Scientist: Our target is a flavodoxin-like domain-containing protein from Pediococcus: MAKKVLIATYSRTGTTAKVAKALYELLPDADRFTIEVAPGIFSEEMTEVSEQATKQTETGNFPPLSKAIPNVSLYDLILVGSPVWNGAPATPIHSFLTDLQGYQGVVAPFYTFGGDPGIFEKTFKEWAGDLQVKAGHGGEKDLAAWVDELVK

The starting design is a 66-residue minibinder: VTDAQYRYLVEILRHFVRHGRLTPRQFRFFARYQARLKERFEREIGRVDPALARAYEELVRQSMGD

Co-folded model of the target and the binder:
Amino acid sequence: MAKKVLIATYSRTGTTAKVAKALYELLPDADRFTIEVAPGIFSEEMTEVSEQATKQTETGNFPPLSKAIPNVSLYDLILVGSPVWNGAPATPIHSFLTDLQGYQGVVAPFYTFGGDPGIFEKTFKEWAGDLQVKAGHGGEKDLAAWVDELVK
Amino acid sequence: VTDAQYRYLVEILRHFVRHGRLTPRQFRFFARYQARLKERFEREIGRVDPALARAYEELVRQSMGD
């Protein structure tokens, strides 16, 4: 029986969105959701984004989504895309996972990074709370094998 | 956050200033721990050592996704 899939992606400057586009080709029947926060929340300067994310994480004041998540009760699998910020998911992912609580299916992250993914998956699992998290995928290579494992 | 982790952060920043790059092990440490050590670095070193402050900012840029 085919899995019903949602691909939900946060991308500040497009790199993670490009990986999501490759996933759309592998999963053409998946629904798509863009994780968004209000304009102006994040600087255009990456070092300032890092500082903003640190403050948000330390204070617990994560940025609200500017767009409500869809009714997720239909999905067996939600793929959650994020850049790595400070070795962790981008802070809008925390808001998304908070809004997602109560979802009964599987989540699995995909992420983009420079050099090293840090502790992205550990932090993602911590932020996911009671959600069922499966192994994620870093970078652009070998996406098909990862997807095949998740949907079989 | 421990004193040992902070001292290693400072050591790897000095290594970066001297050599222009980190080893893979050093970069993995930076990516995993730097954000938790940043307040202490800013307080103790970053405001008085511009070369180490610039190194820190550059390594942040290298470690971040989009």

How does it sit?

Colleague: Every structure and outcome here is computed, not measured. The binder's second helix runs past the target's Gly114–Asp116 loop, Asn86 and Glu51. Its third helix sets Met64 against the target's Met46, Ser50 and Trp85, and its tail reaches the target's Ser11–Thr16 stretch.

Scientist: Binder Gly65 makes a backbone hydrogen bond with target Val84, and binder Asp66 hydrogen-bonds along Ser11–Thr16. Is predicted binding gained or reduced with Gly65Leu + Asp66Ser?

Colleague: Reduced. Ser66 still bonds to that stretch, but Leu65 rests against target Gly114 and the Val84 bond disappears. The tail may need glycine's flexibility, though this pair can't separate the swaps.

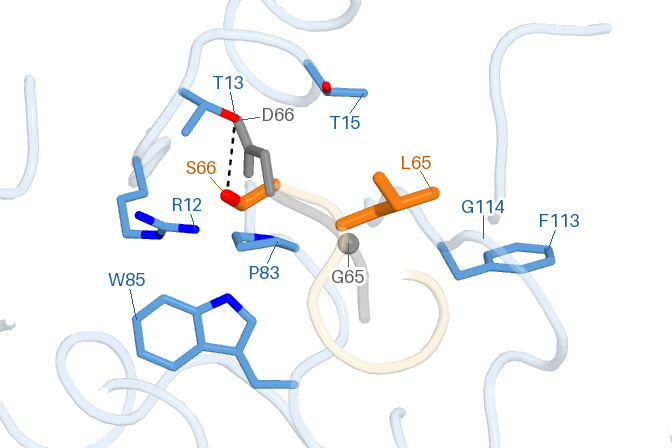
Gly65Leu + Asp66Ser near target Thr13, Pro83 and Gly114, with old side chains gray, new ones orange and target residues blue. Only one of the repeated predictions is pictured each time, with dashes for its possible hydrogen bonds; the discussion ignores those that don't recur across predictions.

Scientist: Binder Pro24 has no steady target contact. Could Pro24Arg boost predicted binding?

Colleague: No, it likely stays level. Arg24 only grazes target Asp116, perhaps too loosely for their opposite charges to matter.

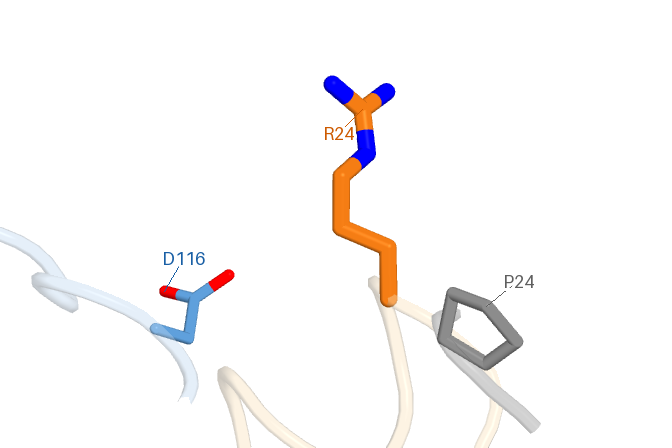
Pro24Arg beside target Asp116.

Scientist: Binder Gln34 hydrogen-bonds to target Asn86, while binder Ser63 brushes Val84, Gly114 and Asp116. Evaluate Gln34Asn + Ser63Ala.

Colleague: Predicted affinity increases, making this the best design so far. Asn34 bonds to both Ser50 and Asn86, and Ala63 makes a backbone bond with Asn86. Elsewhere, binder Arg36 gains a salt bridge to target Glu58. Smaller side chains may let the helices settle closer, but neither swap can be credited alone.

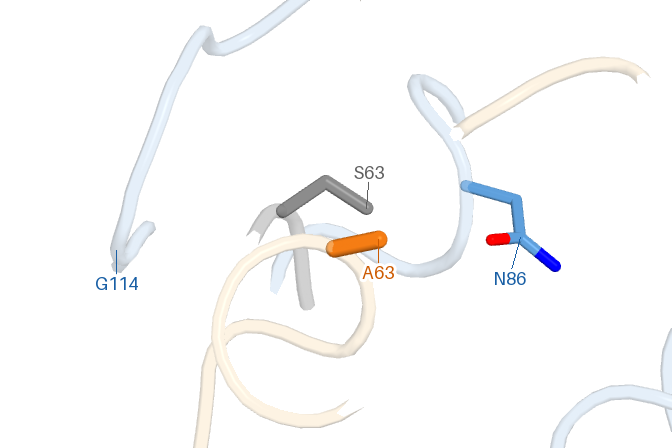
Ser63Ala near target Asn86 and Gly114.

Scientist: On that background, Pro24 still has no steady partner. I claim Pro24Arg is predicted to bind better. Agree?

Colleague: Agree, and it is carried forward. Arg24 again only skims Asp116. Charge attraction may help, but the contacts don't explain why the outcome differs this time.

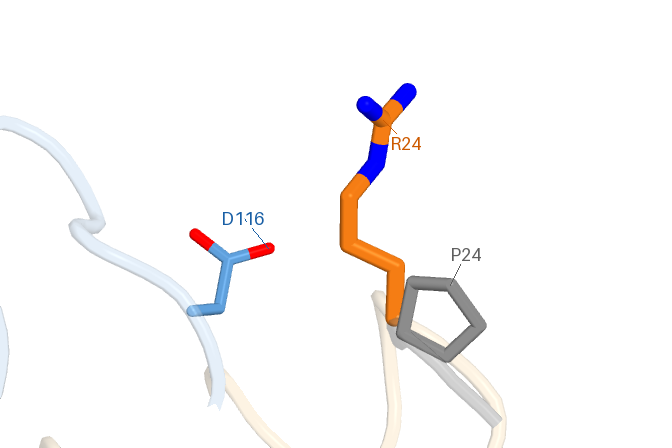
Pro24Arg and target Asp116.

Scientist: Binder Arg36 touches target Thr54 and pairs with Glu58, and Gly65 holds Val84. Does Arg36Gln + Gly65Lys gain or lose predicted binding?

Colleague: It loses. Gln36 keeps Thr54 but trades the salt bridge for a hydrogen bond. Lys65, like the earlier leucine, meets Gly114 and gives up Val84. Either change could be responsible.

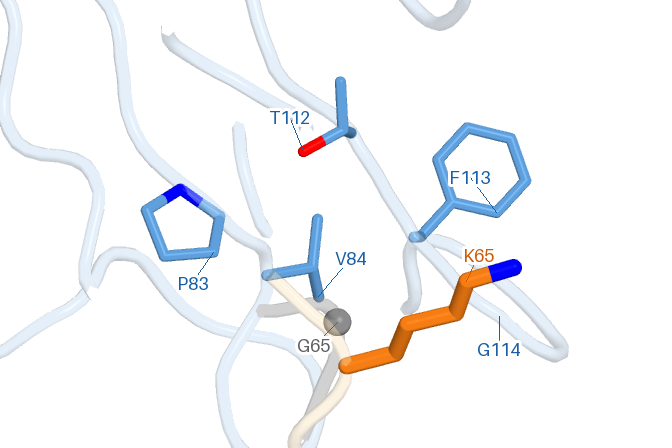
Gly65Lys near target Val84, Phe113 and Gly114.

Scientist: Binder Gln62 bonds backbone to backbone with target Gly115. Could Gln62Leu strengthen modelled binding?

Colleague: No, it likely holds steady, so Gln62 stays. Leucine keeps the bond and adds contact with Gly114. A backbone bond presumably needs neither side chain in particular.

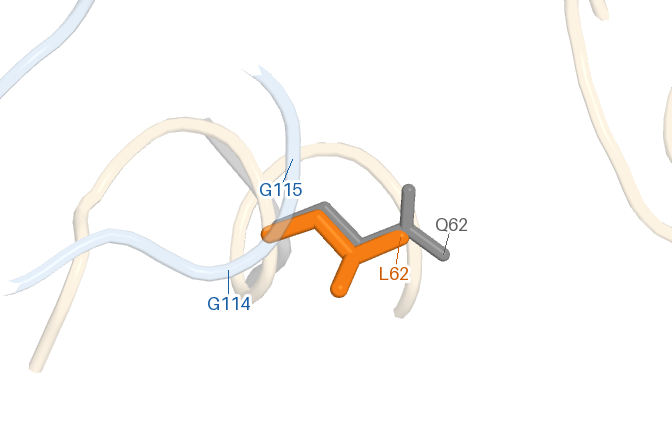
Gln62Leu beside target Gly114 and Gly115.

Scientist: Binder Phe27 lies against target Gly115 and Asp116. What does Phe27Tyr do to affinity?

Colleague: It is predicted to decrease. Tyrosine touches the same residues, so the contacts give no clear reason. Its hydroxyl may shed water without gaining a partner.

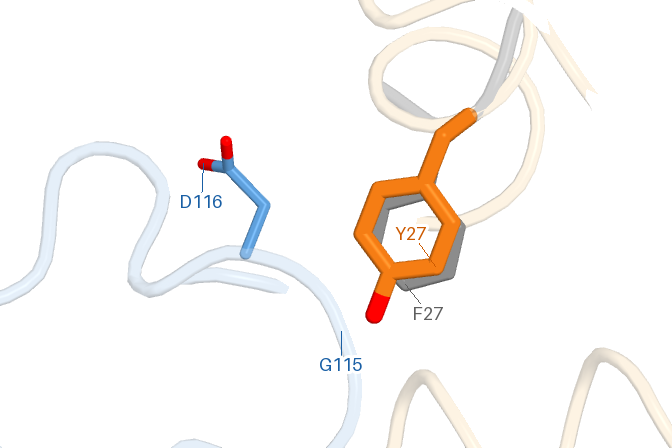
Phe27Tyr against target Gly115 and Asp116.

Scientist: Binder Val60 nestles against target Met46 and Thr47. Suppose I say Val60Thr should bind better.

Colleague: I disagree; it is predicted to bind worse. Threonine has a similar shape and keeps both neighbors, but replaces a methyl with a hydroxyl. That suggests the patch prefers a nonpolar partner.

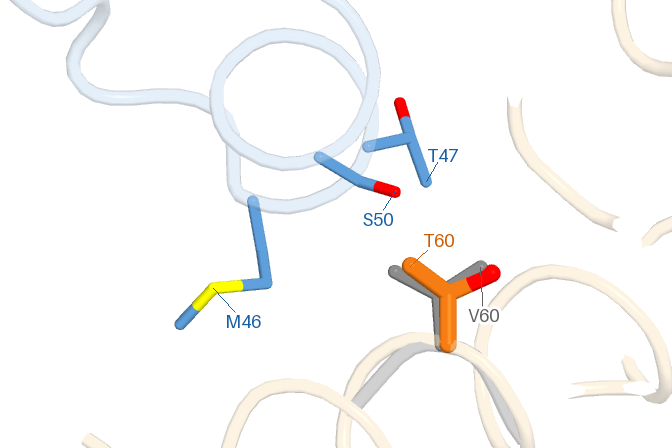
Val60Thr near target Met46, Thr47 and Ser50.

Scientist: Binder Lys38 touches target Thr47 and forms a salt bridge with Glu51. Is modelled binding gained or reduced with Lys38His?

Colleague: Neither, so lysine stays. Histidine keeps both neighbors and hydrogen-bonds to Glu51, which apparently substitutes for the charge pair.

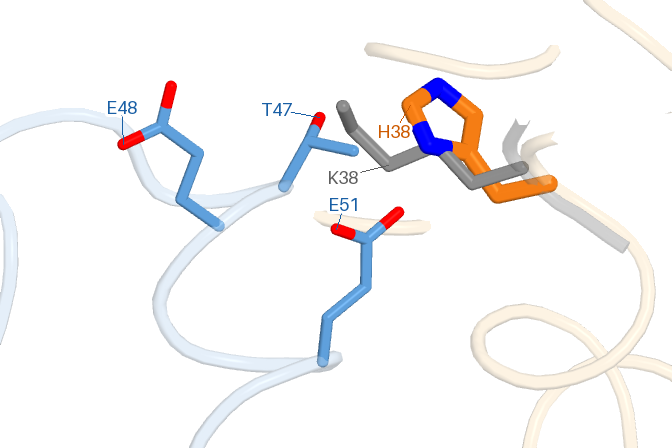
Lys38His near target Thr47, Glu48 and Glu51.

Scientist: Binder Ala31 sits against target Asn86, and Val60 against Met46 and Thr47. Could Ala31Gly + Val60Asp boost binding?

Colleague: No, predicted binding falls sharply. Gly31 hardly reaches Asn86, Asp60 loses Met46, and Asn34's bond to Ser50 goes too. A charge on that nonpolar patch is probably costly, as the threonine result suggests, but glycine may also loosen the helix.

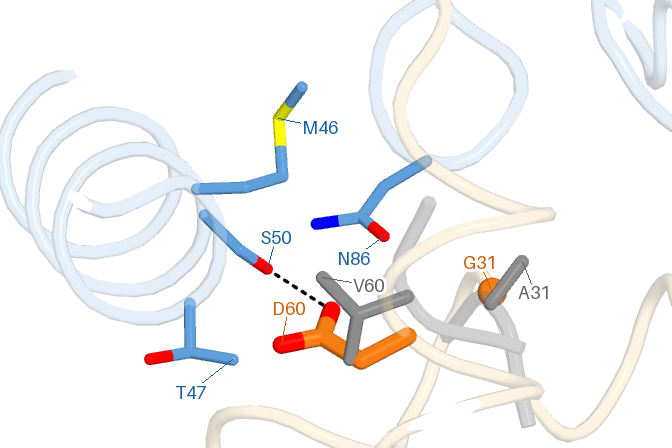
Ala31Gly + Val60Asp near target Met46, Thr47, Ser50 and Asn86.

Scientist: Gln62 holds Gly115's backbone, and Met64 lies among target Met46, Val49, Ser50 and Trp85. Evaluate Gln62Leu + Met64Trp.

Colleague: Computed affinity decreases. Leu62 keeps its bond and Trp64 adds bonds to Asn86 and Gly114, but Asn34 loses Ser50 and binder Tyr56 loses Thr47. Since Gln62Leu alone is neutral, the bulky tryptophan probably nudges its neighbors out of place.

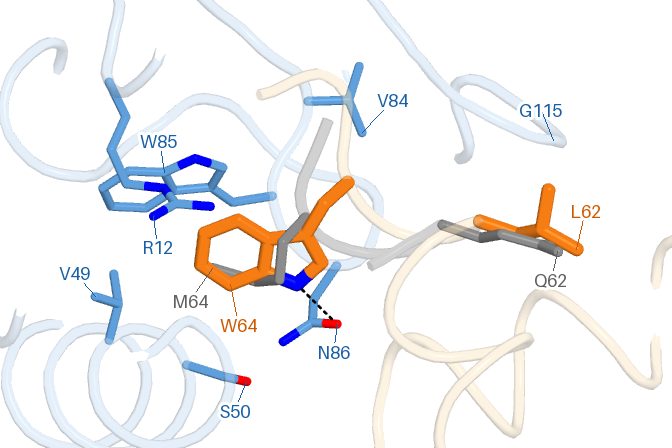
Gln62Leu + Met64Trp near target Val49, Trp85, Asn86 and Gly115.

Scientist: Take the same two residues, with those same original contacts. My claim is that Gln62Arg + Met64Arg should bind better.

Colleague: Disagree; it is predicted to be far worse. No reliable bound arrangement emerges, so new contacts can't be read. Burying a charge in Met64's largely nonpolar pocket is a plausible cause, though Arg62 may contribute.

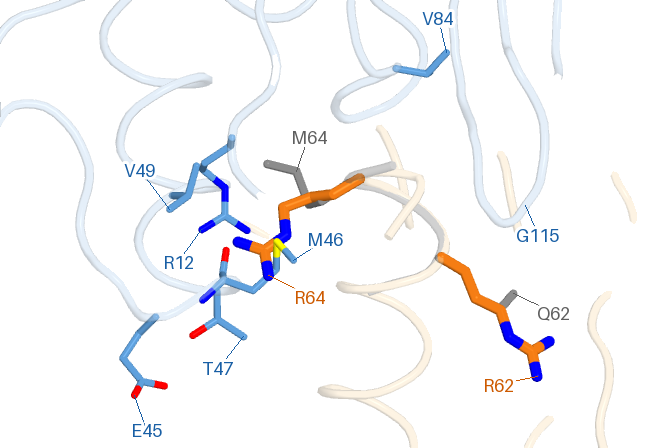
Gln62Arg + Met64Arg laid onto the earlier design's pose, near target Met46, Val49, Val84 and Gly115.

Scientist: Binder Ala35 rests against target Glu51 and Thr54. Gain or loss with Ala35Tyr?

Colleague: A large predicted loss, and the binder can't be placed with confidence. There is probably no room for a ring between these helices.

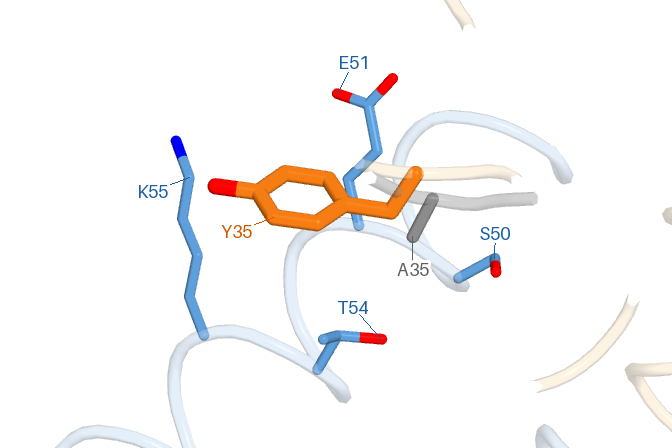
Ala35Tyr near target Ser50, Glu51, Thr54 and Lys55.

Scientist: Asp66 hydrogen-bonds to target Ser11, Thr13 and Thr16. Could Asp66Ser by itself boost predicted binding?

Colleague: No, it likely stays level, and Asp66 remains. Serine makes its own bonds along Ser11–Thr15, many through its backbone, so the acidic side chain seems dispensable. That points toward Gly65Leu in the first variant, although the background differs.

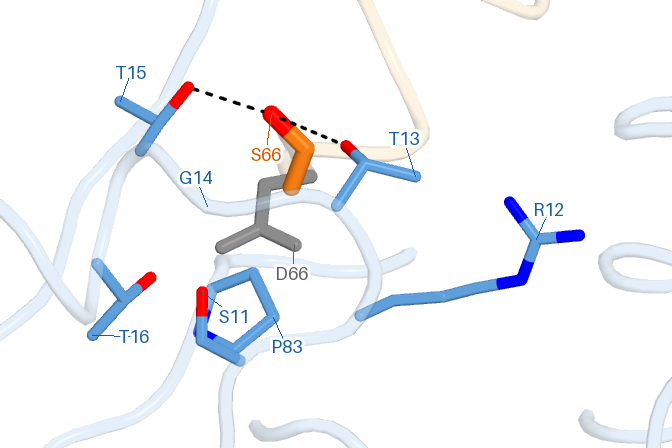
Asp66Ser along target Ser11–Thr16 and Pro83.

Scientist: Binder Glu39 makes only glancing contact with target Glu51. Evaluate Glu39His.

Colleague: Predicted affinity increases, and this becomes the best design so far. His39 leans on Glu51 and hydrogen-bonds to it. The swap likely replaces repulsion between like charges with a favorable contact.

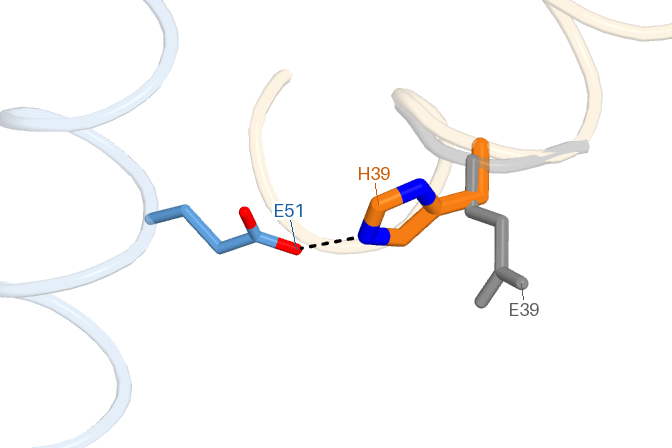
Glu39His beside target Glu51.

Scientist: Gln62 now touches target Gly114 and bonds to its backbone. I claim Gln62Leu should bind better here.

Colleague: Disagree; the prediction is about equal, so it isn't kept. Leucine reproduces both interactions, again suggesting that the backbone does the work.

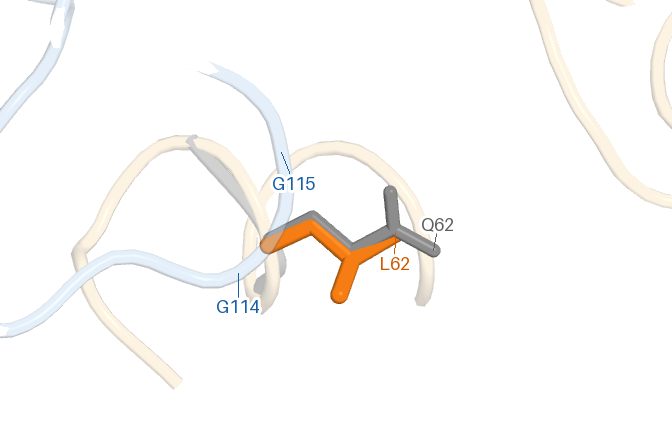
Gln62Leu near target Gly114 and Gly115.

Scientist: Lys38 touches target Thr47 and Glu48 and pairs with Glu51, while Asp66 now only brushes Thr13, Thr15, Met46 and Gly114. Is binding gained or reduced with Lys38Gln + Asp66His?

Colleague: Greatly reduced in the prediction. His66 makes backbone bonds with Thr15 and Thr16, but Gln38 scarcely reaches Thr47 or Glu51, and Gln62 shifts from Gly114 to Gly115. Unlike histidine at 38, glutamine makes no bond to Glu51. That may matter, though the bulkier tail could share the blame.

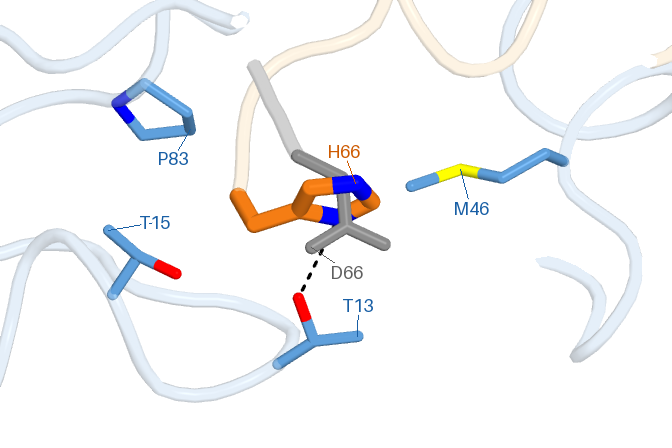
Asp66His near target Thr13, Thr15, Met46 and Pro83.

Scientist: Which design comes out best overall?

Colleague: The one carrying Pro24Arg + Gln34Asn + Glu39His + Ser63Ala: VTDAQYRYLVEILRHFVRHGRLTRRQFRFFARYNARLKHRFEREIGRVDPALARAYEELVRQAMGD

It is predicted to bind far better than the start, with a confidently modelled interface in which Arg24 forms a salt bridge with Asp116.

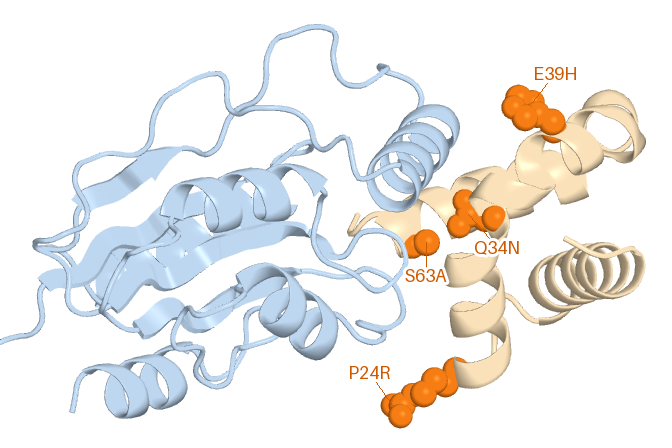
The final complex, with the target pale blue, the binder pale orange and side chains that differ from the start as orange spheres.

Scientist: So what does this target want from a binder?

Colleague: The predictions favor a close fit with partners for its acidic residues: binder Arg24 and Arg28 at Asp116, Arg36 at Glu58, and lysine or histidine at 38 plus His39 at Glu51. They favor nonpolar Phe27 against Gly115 and Asp116, and Val60 and Met64 around Met46. Asn34 and Ala63, introduced together, hold the target's Asn86, with small Ala31 and Ala35 nearby. Gly65 preserves the Val84 backbone bond, while 62 tolerates leucine and 66 serine.

They disfavor a hydroxyl at 27 or 60, a ring at 35 and an acid at 39. Less certainly, since those swaps come in pairs, they also disfavor charge at 60 or 64, extra bulk at 64 or 65, and losing the bond from 38 to Glu51.